Client: The target is ferric-chelate reductase (NAD(P)H), with this sequence: MDVEAFYKISYGLYIVTSESNGRKCGQIANTVFQLTSKPVQIAVCLNKENDTHNAVKESGAFGVSVLELETPMEFIGRFGFRKSSEFEKFDGVEYKTGKTGVPLVTQHAVAVIEAKVVKECDVGTHTLFVGEAVDAEVLKDAEVLTYADYHLMKKGKTPRTATVYFESK

The starting nanobody, numbered sequentially rather than by an antibody scheme, is: QVQLVETGGGLVQAGGSLRLSCATSGFILDEAAGGWYRQAPGKERELVASILSGTYIEYADSVKGRFTISRDNAKNTISLEMNSLKPDDTAVYYCNIVVDILTGVSNWGQGTQVTVSS

This is the structural model for those sequences.
Amino acid sequence: MDVEAFYKISYGLYIVTSESNGRKCGQIANTVFQLTSKPVQIAVCLNKENDTHNAVKESGAFGVSVLELETPMEFIGRFGFRKSSEFEKFDGVEYKTGKTGVPLVTQHAVAVIEAKVVKECDVGTHTLFVGEAVDAEVLKDAEVLTYADYHLMKKGKTPRTATVYFESK
Amino acid sequence: QVQLVETGGGLVQAGGSLRLSCATSGFILDEAAGGWYRQAPGKERELVASILSGTYIEYADSVKGRFTISRDNAKNTISLEMNSLKPDDTAVYYCNIVVDILTGVSNWGQGTQVTVSS
């Protein structure tokens, strides 16, 4: 099996959010895609060990924020490394409350989508959640951030679609 | 298999220094996010320091200027240099690795005790 083949799959970069028992949860995710258009259905695949997974399972709802290309690594790390149960991820973060009560992160987002879970599939370490969209909004006209862009940023390289850096000096 | 082995804990007088080390294997460290958490008795586990990339490092306010996190990809280690230690720094310190923050795989070491006497 050539594992390099799996790295050829393309992904965006997103924040998936939910809420349960008064606690807001959120995580970075690349496993988000649209399944159908009538009705609009969105899939998210979340690790069972993540607090956001459990919040989605308990509440039956989730938010998706489509990140902009210019999202700083600090913001990605806030949602990608820290556990929601151990840190107030949303303190100082711009978000709005959706129709389902879930937070929808608007900071660094090109668009937000809110969905209610209609199906879930246990795939071992993860649950695949399928949600029917109940709201969606485009927030700004900006380039989206991809998983490939994120990997370049981690290595100190300019993403393929980034604006030119202005050097100080 | 992801493996994390913490070393470097112990008993130290206030004002002293320790260096914690987390030896890693079973994944590509250069692509991972890593950090150190601590838990004092009866308290919740808290972030001490994290390193997401070679240029993004975050510290808890209580340790800024005293602790330094570093990553050595050639040796597969994440280290925490702790200087000017205080009794309030007494805790079990845990190495935490998220192999890929986008798949959500989080791994914890078994912890190393740091005790700072006054």

Consultant: Every structure and binding change here comes from a computer prediction of the variant's interface, not from measurement.

Client: Is it true that Ser53Pro + Tyr56Ser + Val98Trp would leave binding unaffected?

Consultant: No, predicted binding rises, and a nanobody with no reliable placement now has one. In CDR2, Pro53 rests against the target's Met73, Phe81 and Lys154, while Ser56 hydrogen-bonds to its Glu74. In CDR3, Trp98 lies along target residues Phe81, Arg82 and Lys83 and hydrogen-bonds to the Phe81 backbone. Covering that aromatic patch plausibly helps, though no replacement can be credited alone. This variant becomes the reference.

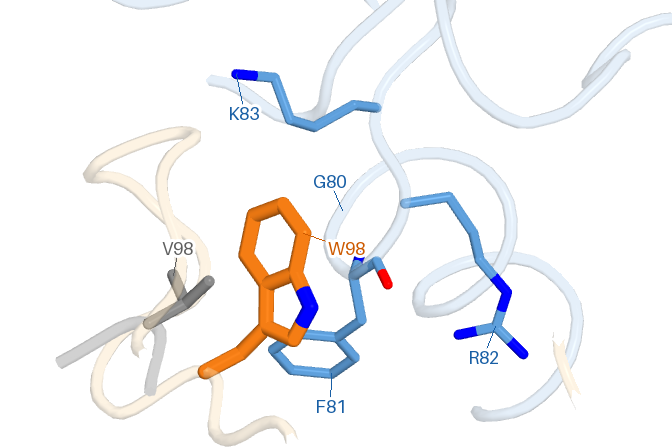
Val98Trp beside the target's Phe81, Arg82 and Lys83, with the old side chain gray, the new one orange and target residues blue. These views use one predicted model apiece and draw its polar contacts as dashes; only those that persist from model to model count as bonds in the text.

Client: Would Ser50Val + Pro53Phe + Asp100Gly keep, gain or lose binding?

Consultant: It is likely to lose a great deal, with no dependable binding mode left. Valine cannot make Ser50's hydrogen bond to the target's Arg82, phenylalanine is much bulkier than Pro53, and glycine may loosen CDR3 where Asp100 grazes the target's Tyr147. Any could be responsible, and the reference stays.

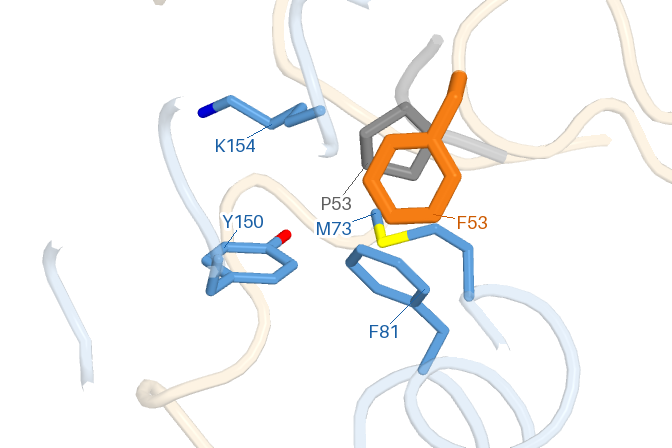
Pro53Phe with the target's Met73, Phe81, Tyr150 and Lys154.

Client: Does Val105Lys improve binding?

Consultant: Yes, in the prediction. Val105 in CDR3 sits against the target's Glu49, whereas lysine only brushes it, although the charges are complementary. Nearby, Leu102 gains contact with the target's Ile28, and Gly104's backbone bonds to its Lys83, while Thr103's backbone loses a hydrogen bond to its Asn47. The benefit may come from the loop resettling. Lys105 is carried forward.

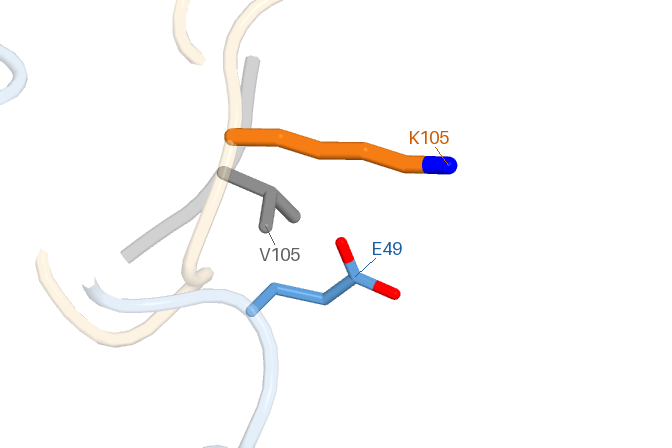
Val105Lys near the target's Glu49.

Client: Would binding be unchanged by Gly104Pro?

Consultant: No, it is expected to rise. Proline retains glycine's backbone hydrogen bond to the target's Lys83 and adds contact with its Asn47, Glu49 and Asn50. The binder's Lys105 now forms a salt bridge with Glu49, and Ile101 reaches the target's Ile76. The ring probably both fills space and steadies CDR3. This is the new reference.

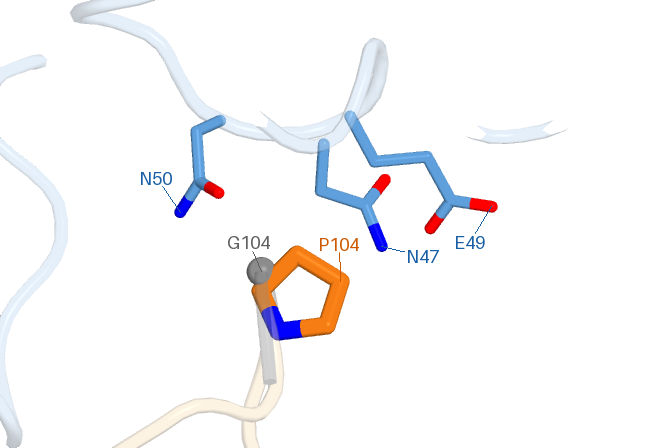
Gly104Pro with the target's Asn47, Glu49 and Asn50.

Client: Is Glu31Tyr + Gly54Gln + Trp98Ser expected to keep, gain or lose binding?

Consultant: A heavy loss is likely. In CDR1, Tyr31 touches the target's Lys154 and Lys155 but forfeits Glu31's salt bridge to Lys154. Gln54 bonds to the Lys154 backbone in place of glycine's backbone-to-backbone link. Ser98 holds on to the target's Phe81 but cannot span Arg82 and Lys83 as tryptophan does. Pro104 and Lys105 also lose contacts. The blame cannot be divided, and none of these is kept.

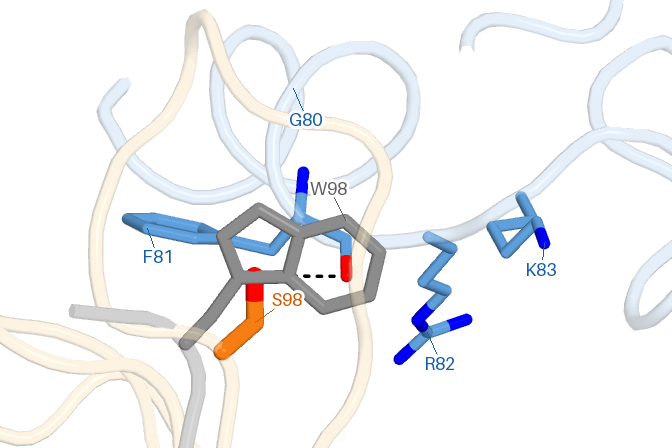
Trp98Ser with the target's Phe81, Arg82 and Lys83.

Client: Does Ala33His strengthen binding?

Consultant: No, it makes predicted binding much worse. Alanine and histidine at this CDR1 position both contact the target's Phe81, so the contacts do not explain the drop. The larger ring may fit poorly in these surroundings. The reference keeps Ala33.

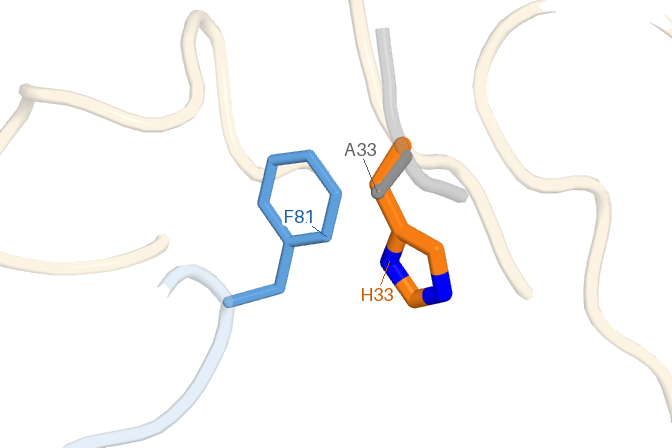
Ala33His beside the target's Phe81.

Client: Is it true that Leu52Tyr would make no difference?

Consultant: No, modelled binding drops. Tyrosine keeps this CDR2 leucine's contacts with the target's Met73, Glu74 and Phe81, adds Gly77 and hydrogen-bonds to Arg82. The binder's Ser106 and Trp108 also bond to the target's Glu86. However, its Glu58 loses a salt bridge to Arg82, and Pro104 leaves the target's Asn47 and Glu49. Those losses may outweigh the gains. The reference stands.

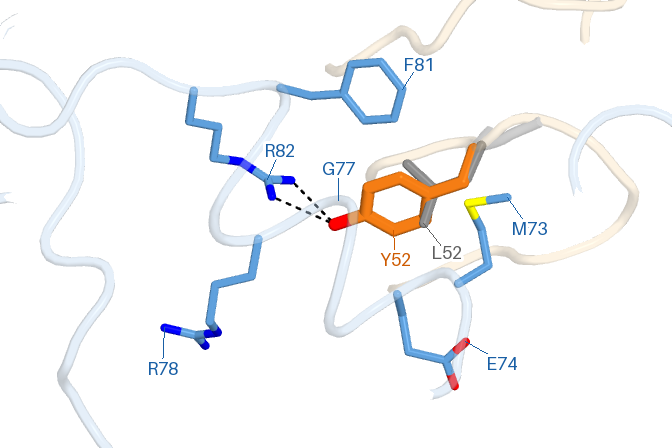
Leu52Tyr with the target's Met73, Glu74, Gly77, Phe81 and Arg82.

Client: What about Ala33His + Leu52Tyr + Thr103Asp + Ser106Gln: keep, gain or lose?

Consultant: It is likely to gain binding, although the first two replacements each fare worse alone. His33 still meets the target's Phe81, and Tyr52 adds Gly77, here without bonding to Arg82. Position 103 has no lasting contact before or after. Gln106 reaches the target's Lys83 and hydrogen-bonds to its Glu86, where the reference's serine makes no stable contact. Framework Leu47 meets the target's Arg82, while Glu58, Ile101 and Pro104 each give up an interaction. The replacements appear to depend on one another, and all four enter the reference.

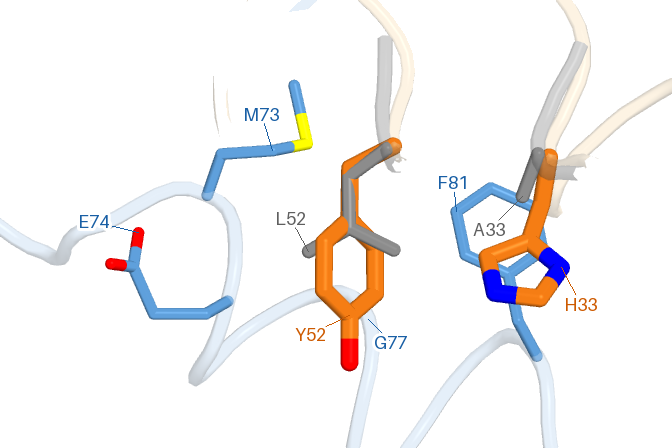
Leu52Tyr and Ala33His with the target's Met73, Glu74, Gly77 and Phe81.

Client: Does Asp30Glu + Pro53Val + Asp100Tyr + Ile101Ser improve binding?

Consultant: No, the prediction is far worse and gives no trustworthy placement. Both aspartates only skim the target, but Pro53 fits against its Met73, Phe81 and Lys154, and Ile101 against its Ile28, Gly80, Phe81 and Tyr150. A small, polar serine seems ill suited to that greasy pocket, though it is not tested alone. The reference is unchanged.

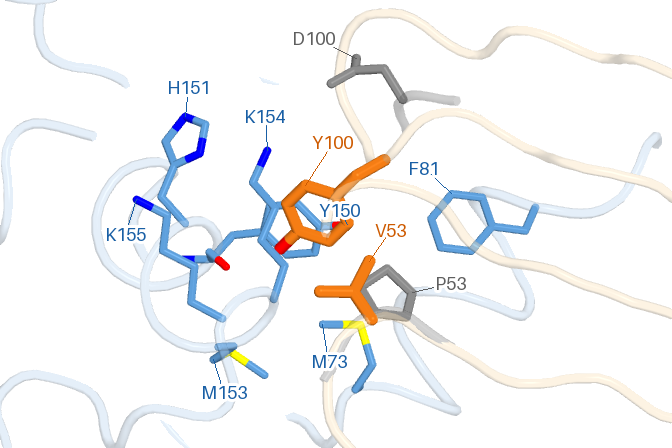
Pro53Val and Asp100Tyr laid onto the reference's pose, with the target's Met73, Phe81, Tyr150, His151 and Lys154.

Client: Would Tyr52Ile + Leu102Val + Gln106Glu leave binding as it is?

Consultant: No, predicted binding falls sharply, and the complex becomes uncertain. Isoleucine lacks Tyr52's broad ring, valine is shorter than the Leu102 that meets the target's Ala29, Asn30 and Tyr147, and Glu106 would put a negative charge by the target's Glu86. Each is a plausible cause, and all are discarded.

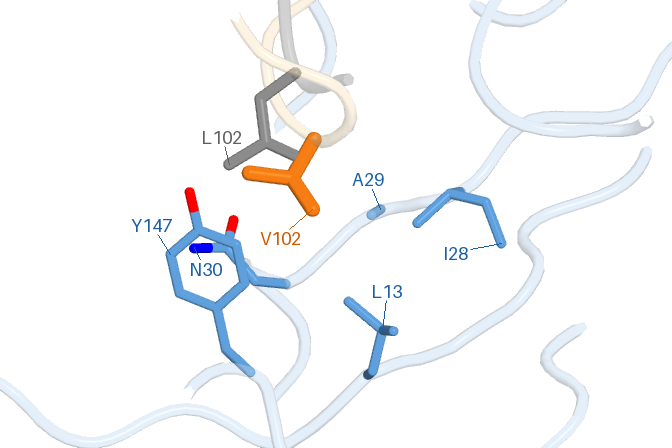
Leu102Val with the target's Ile28, Ala29, Asn30 and Tyr147.

Client: Should Gly34Ser keep, gain or lose binding?

Consultant: It is likely to keep it. Neither residue at this CDR1 position has a lasting target contact. Trp98 loses its hydrogen bond to the target's Phe81 and Gln106 its contact with Lys83, apparently at little cost. The reference retains glycine.

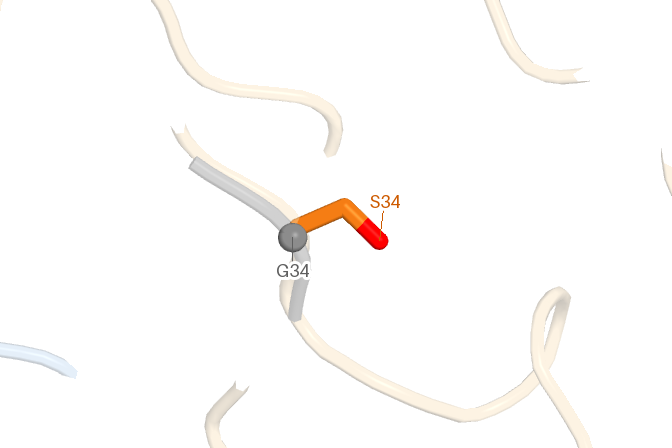
Gly34Ser, with no target residue close enough to be drawn.

Client: Does Leu102Ile help binding?

Consultant: No, computed binding is much worse. Both isomers touch the target's Ala29, Asn30 and Tyr147. Elsewhere, Tyr52 bonds to the target's Arg82 and Ile101 regains its Ile76, while Gln106 leaves its Lys83. These shifts hardly account for so large a loss; branching next to the backbone may suit this loop poorly. Leu102 stays.

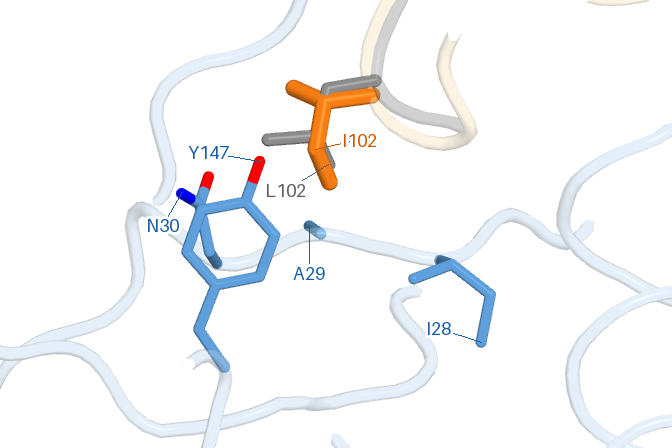
Leu102Ile with the target's Ile28, Ala29, Asn30 and Tyr147.

Client: Is it true that Gly54Glu would leave binding unaffected?

Consultant: No, a steep drop is predicted. Gly54 in CDR2 makes a backbone-to-backbone hydrogen bond with the target's Lys154. Glutamate loses it, leans on the target's Met73 and brings a like charge near its Glu74. Lost backbone pairing and repulsion probably outweigh the restored salt bridge from the binder's Glu58 to the target's Arg82. Gly54 remains.

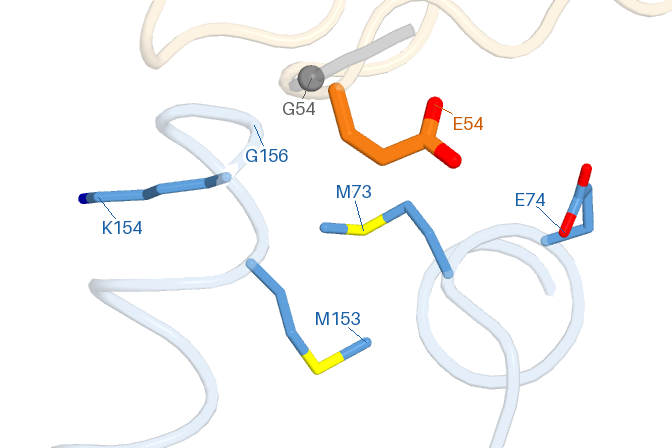
Gly54Glu with the target's Met73, Glu74 and Lys154.

Client: Will Asp30Leu + Ser56Leu + Leu102Tyr keep, gain or lose binding?

Consultant: It is likely to lose badly, with no credible docking left. Leucine removes Asp30's charge near the target's Lys154 and cannot reproduce Ser56's hydrogen bond to its Glu74. Tyrosine may be too large for Leu102's place by the target's Ala29, Asn30 and Tyr147. These effects cannot be separated, and the reference holds.

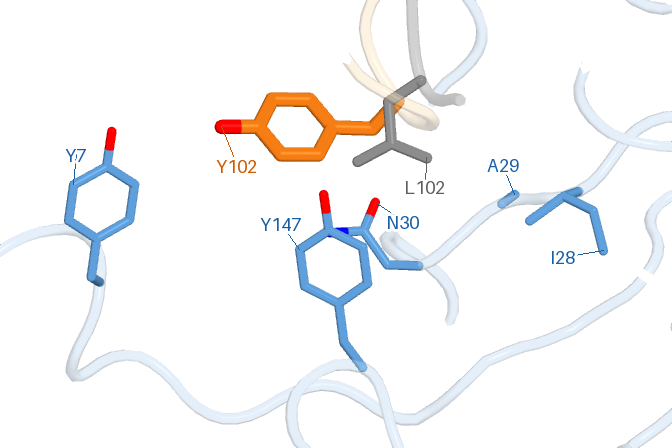
Leu102Tyr with the target's Tyr7, Ile28, Ala29, Asn30 and Tyr147.

Client: Does His33Val + Glu58Ala + Trp98Ile improve binding?

Consultant: No, it is predicted to be far worse, again without a reliable placement. Glu58 only grazes the target's Glu74, but His33 and Trp98 both lie against its Phe81. Isoleucine also lacks tryptophan's reach and hydrogen-bond donor. Removing both rings may be the problem, though that is an inference. Nothing is carried forward.

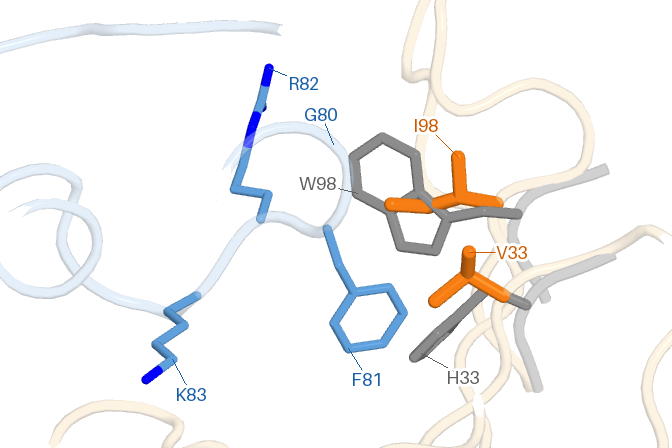
Trp98Ile and His33Val with the target's Gly80, Phe81, Arg82 and Lys83.

Client: Would Gly34Ser + Thr55Gly + Ile101Leu leave binding unchanged?

Consultant: No, modelled binding rises. Positions 34 and 55 make no lasting target contact before or after. Leu101 keeps isoleucine's contacts with the target's Ile28, Gly80, Phe81 and Tyr150 and adds Leu13 and Ile76, while Gln106 slips off its Lys83. Since Gly34Ser alone is neutral, better filling of this hydrophobic pocket is a plausible explanation, but Gly55 could contribute. This variant becomes the reference.

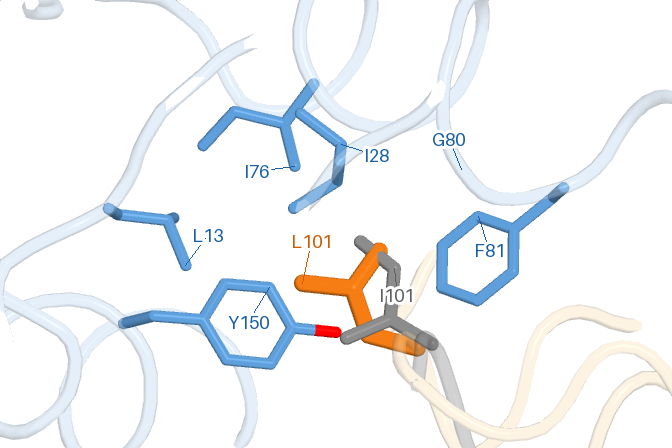
Ile101Leu with the target's Leu13, Ile28, Ile76, Gly80, Phe81 and Tyr150.

Client: Which design is best overall?

Consultant: That last variant, predicted to bind far better than the start and with a confidently modelled interface: QVQLVETGGGLVQAGGSLRLSCATSGFILDEAHSGWYRQAPGKERELVASIYPGGSIEYADSVKGRFTISRDNAKNTISLEMNSLKPDDTAVYYCNIWVDLLDPKQNWGQGTQVTVSS

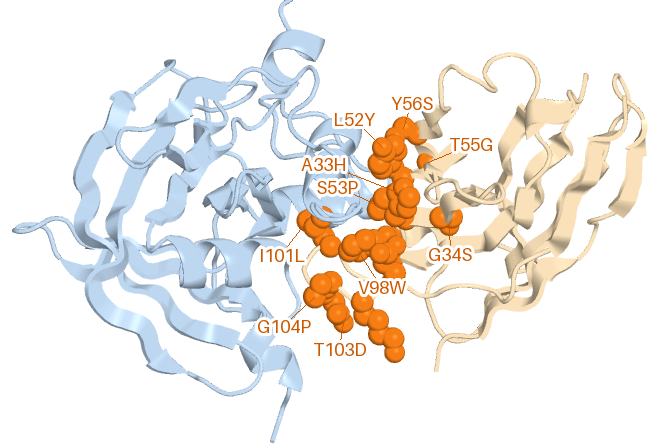
The final complex, with the target pale blue, the binder pale orange and side chains that differ from the start as orange spheres.

Client: What does this target want from a binder?

Consultant: The predictions favor surrounding the target's Phe81 with rings and hydrophobic side chains: the binder's His33, Tyr52, Pro53, Trp98 and Leu101, with Leu101 also filling the neighboring pocket. His33 and Tyr52 are favored only together with Asp103 and Gln106. CDR3 further benefits from leucine at 102, against the target's Ile28, Ala29, Asn30 and Tyr147, proline at 104, by its Asn47, Glu49 and Asn50, and lysine at 105.

Around that core, the favored design has polar partners: the binder's Glu31 and Gly54 backbone for the target's Lys154, Ser56 for its Glu74, and Gln106 for its Glu86.

The predictions argue against glutamate at binder position 54 and even isoleucine at 102. Less certainly, since these changes only occur in combinations, they discourage replacing Pro53, shrinking Trp98, making 101 polar or placing an acid at 106. Extra contacts alone do not ensure better predicted binding, so each replacement needs judging alongside its neighbors.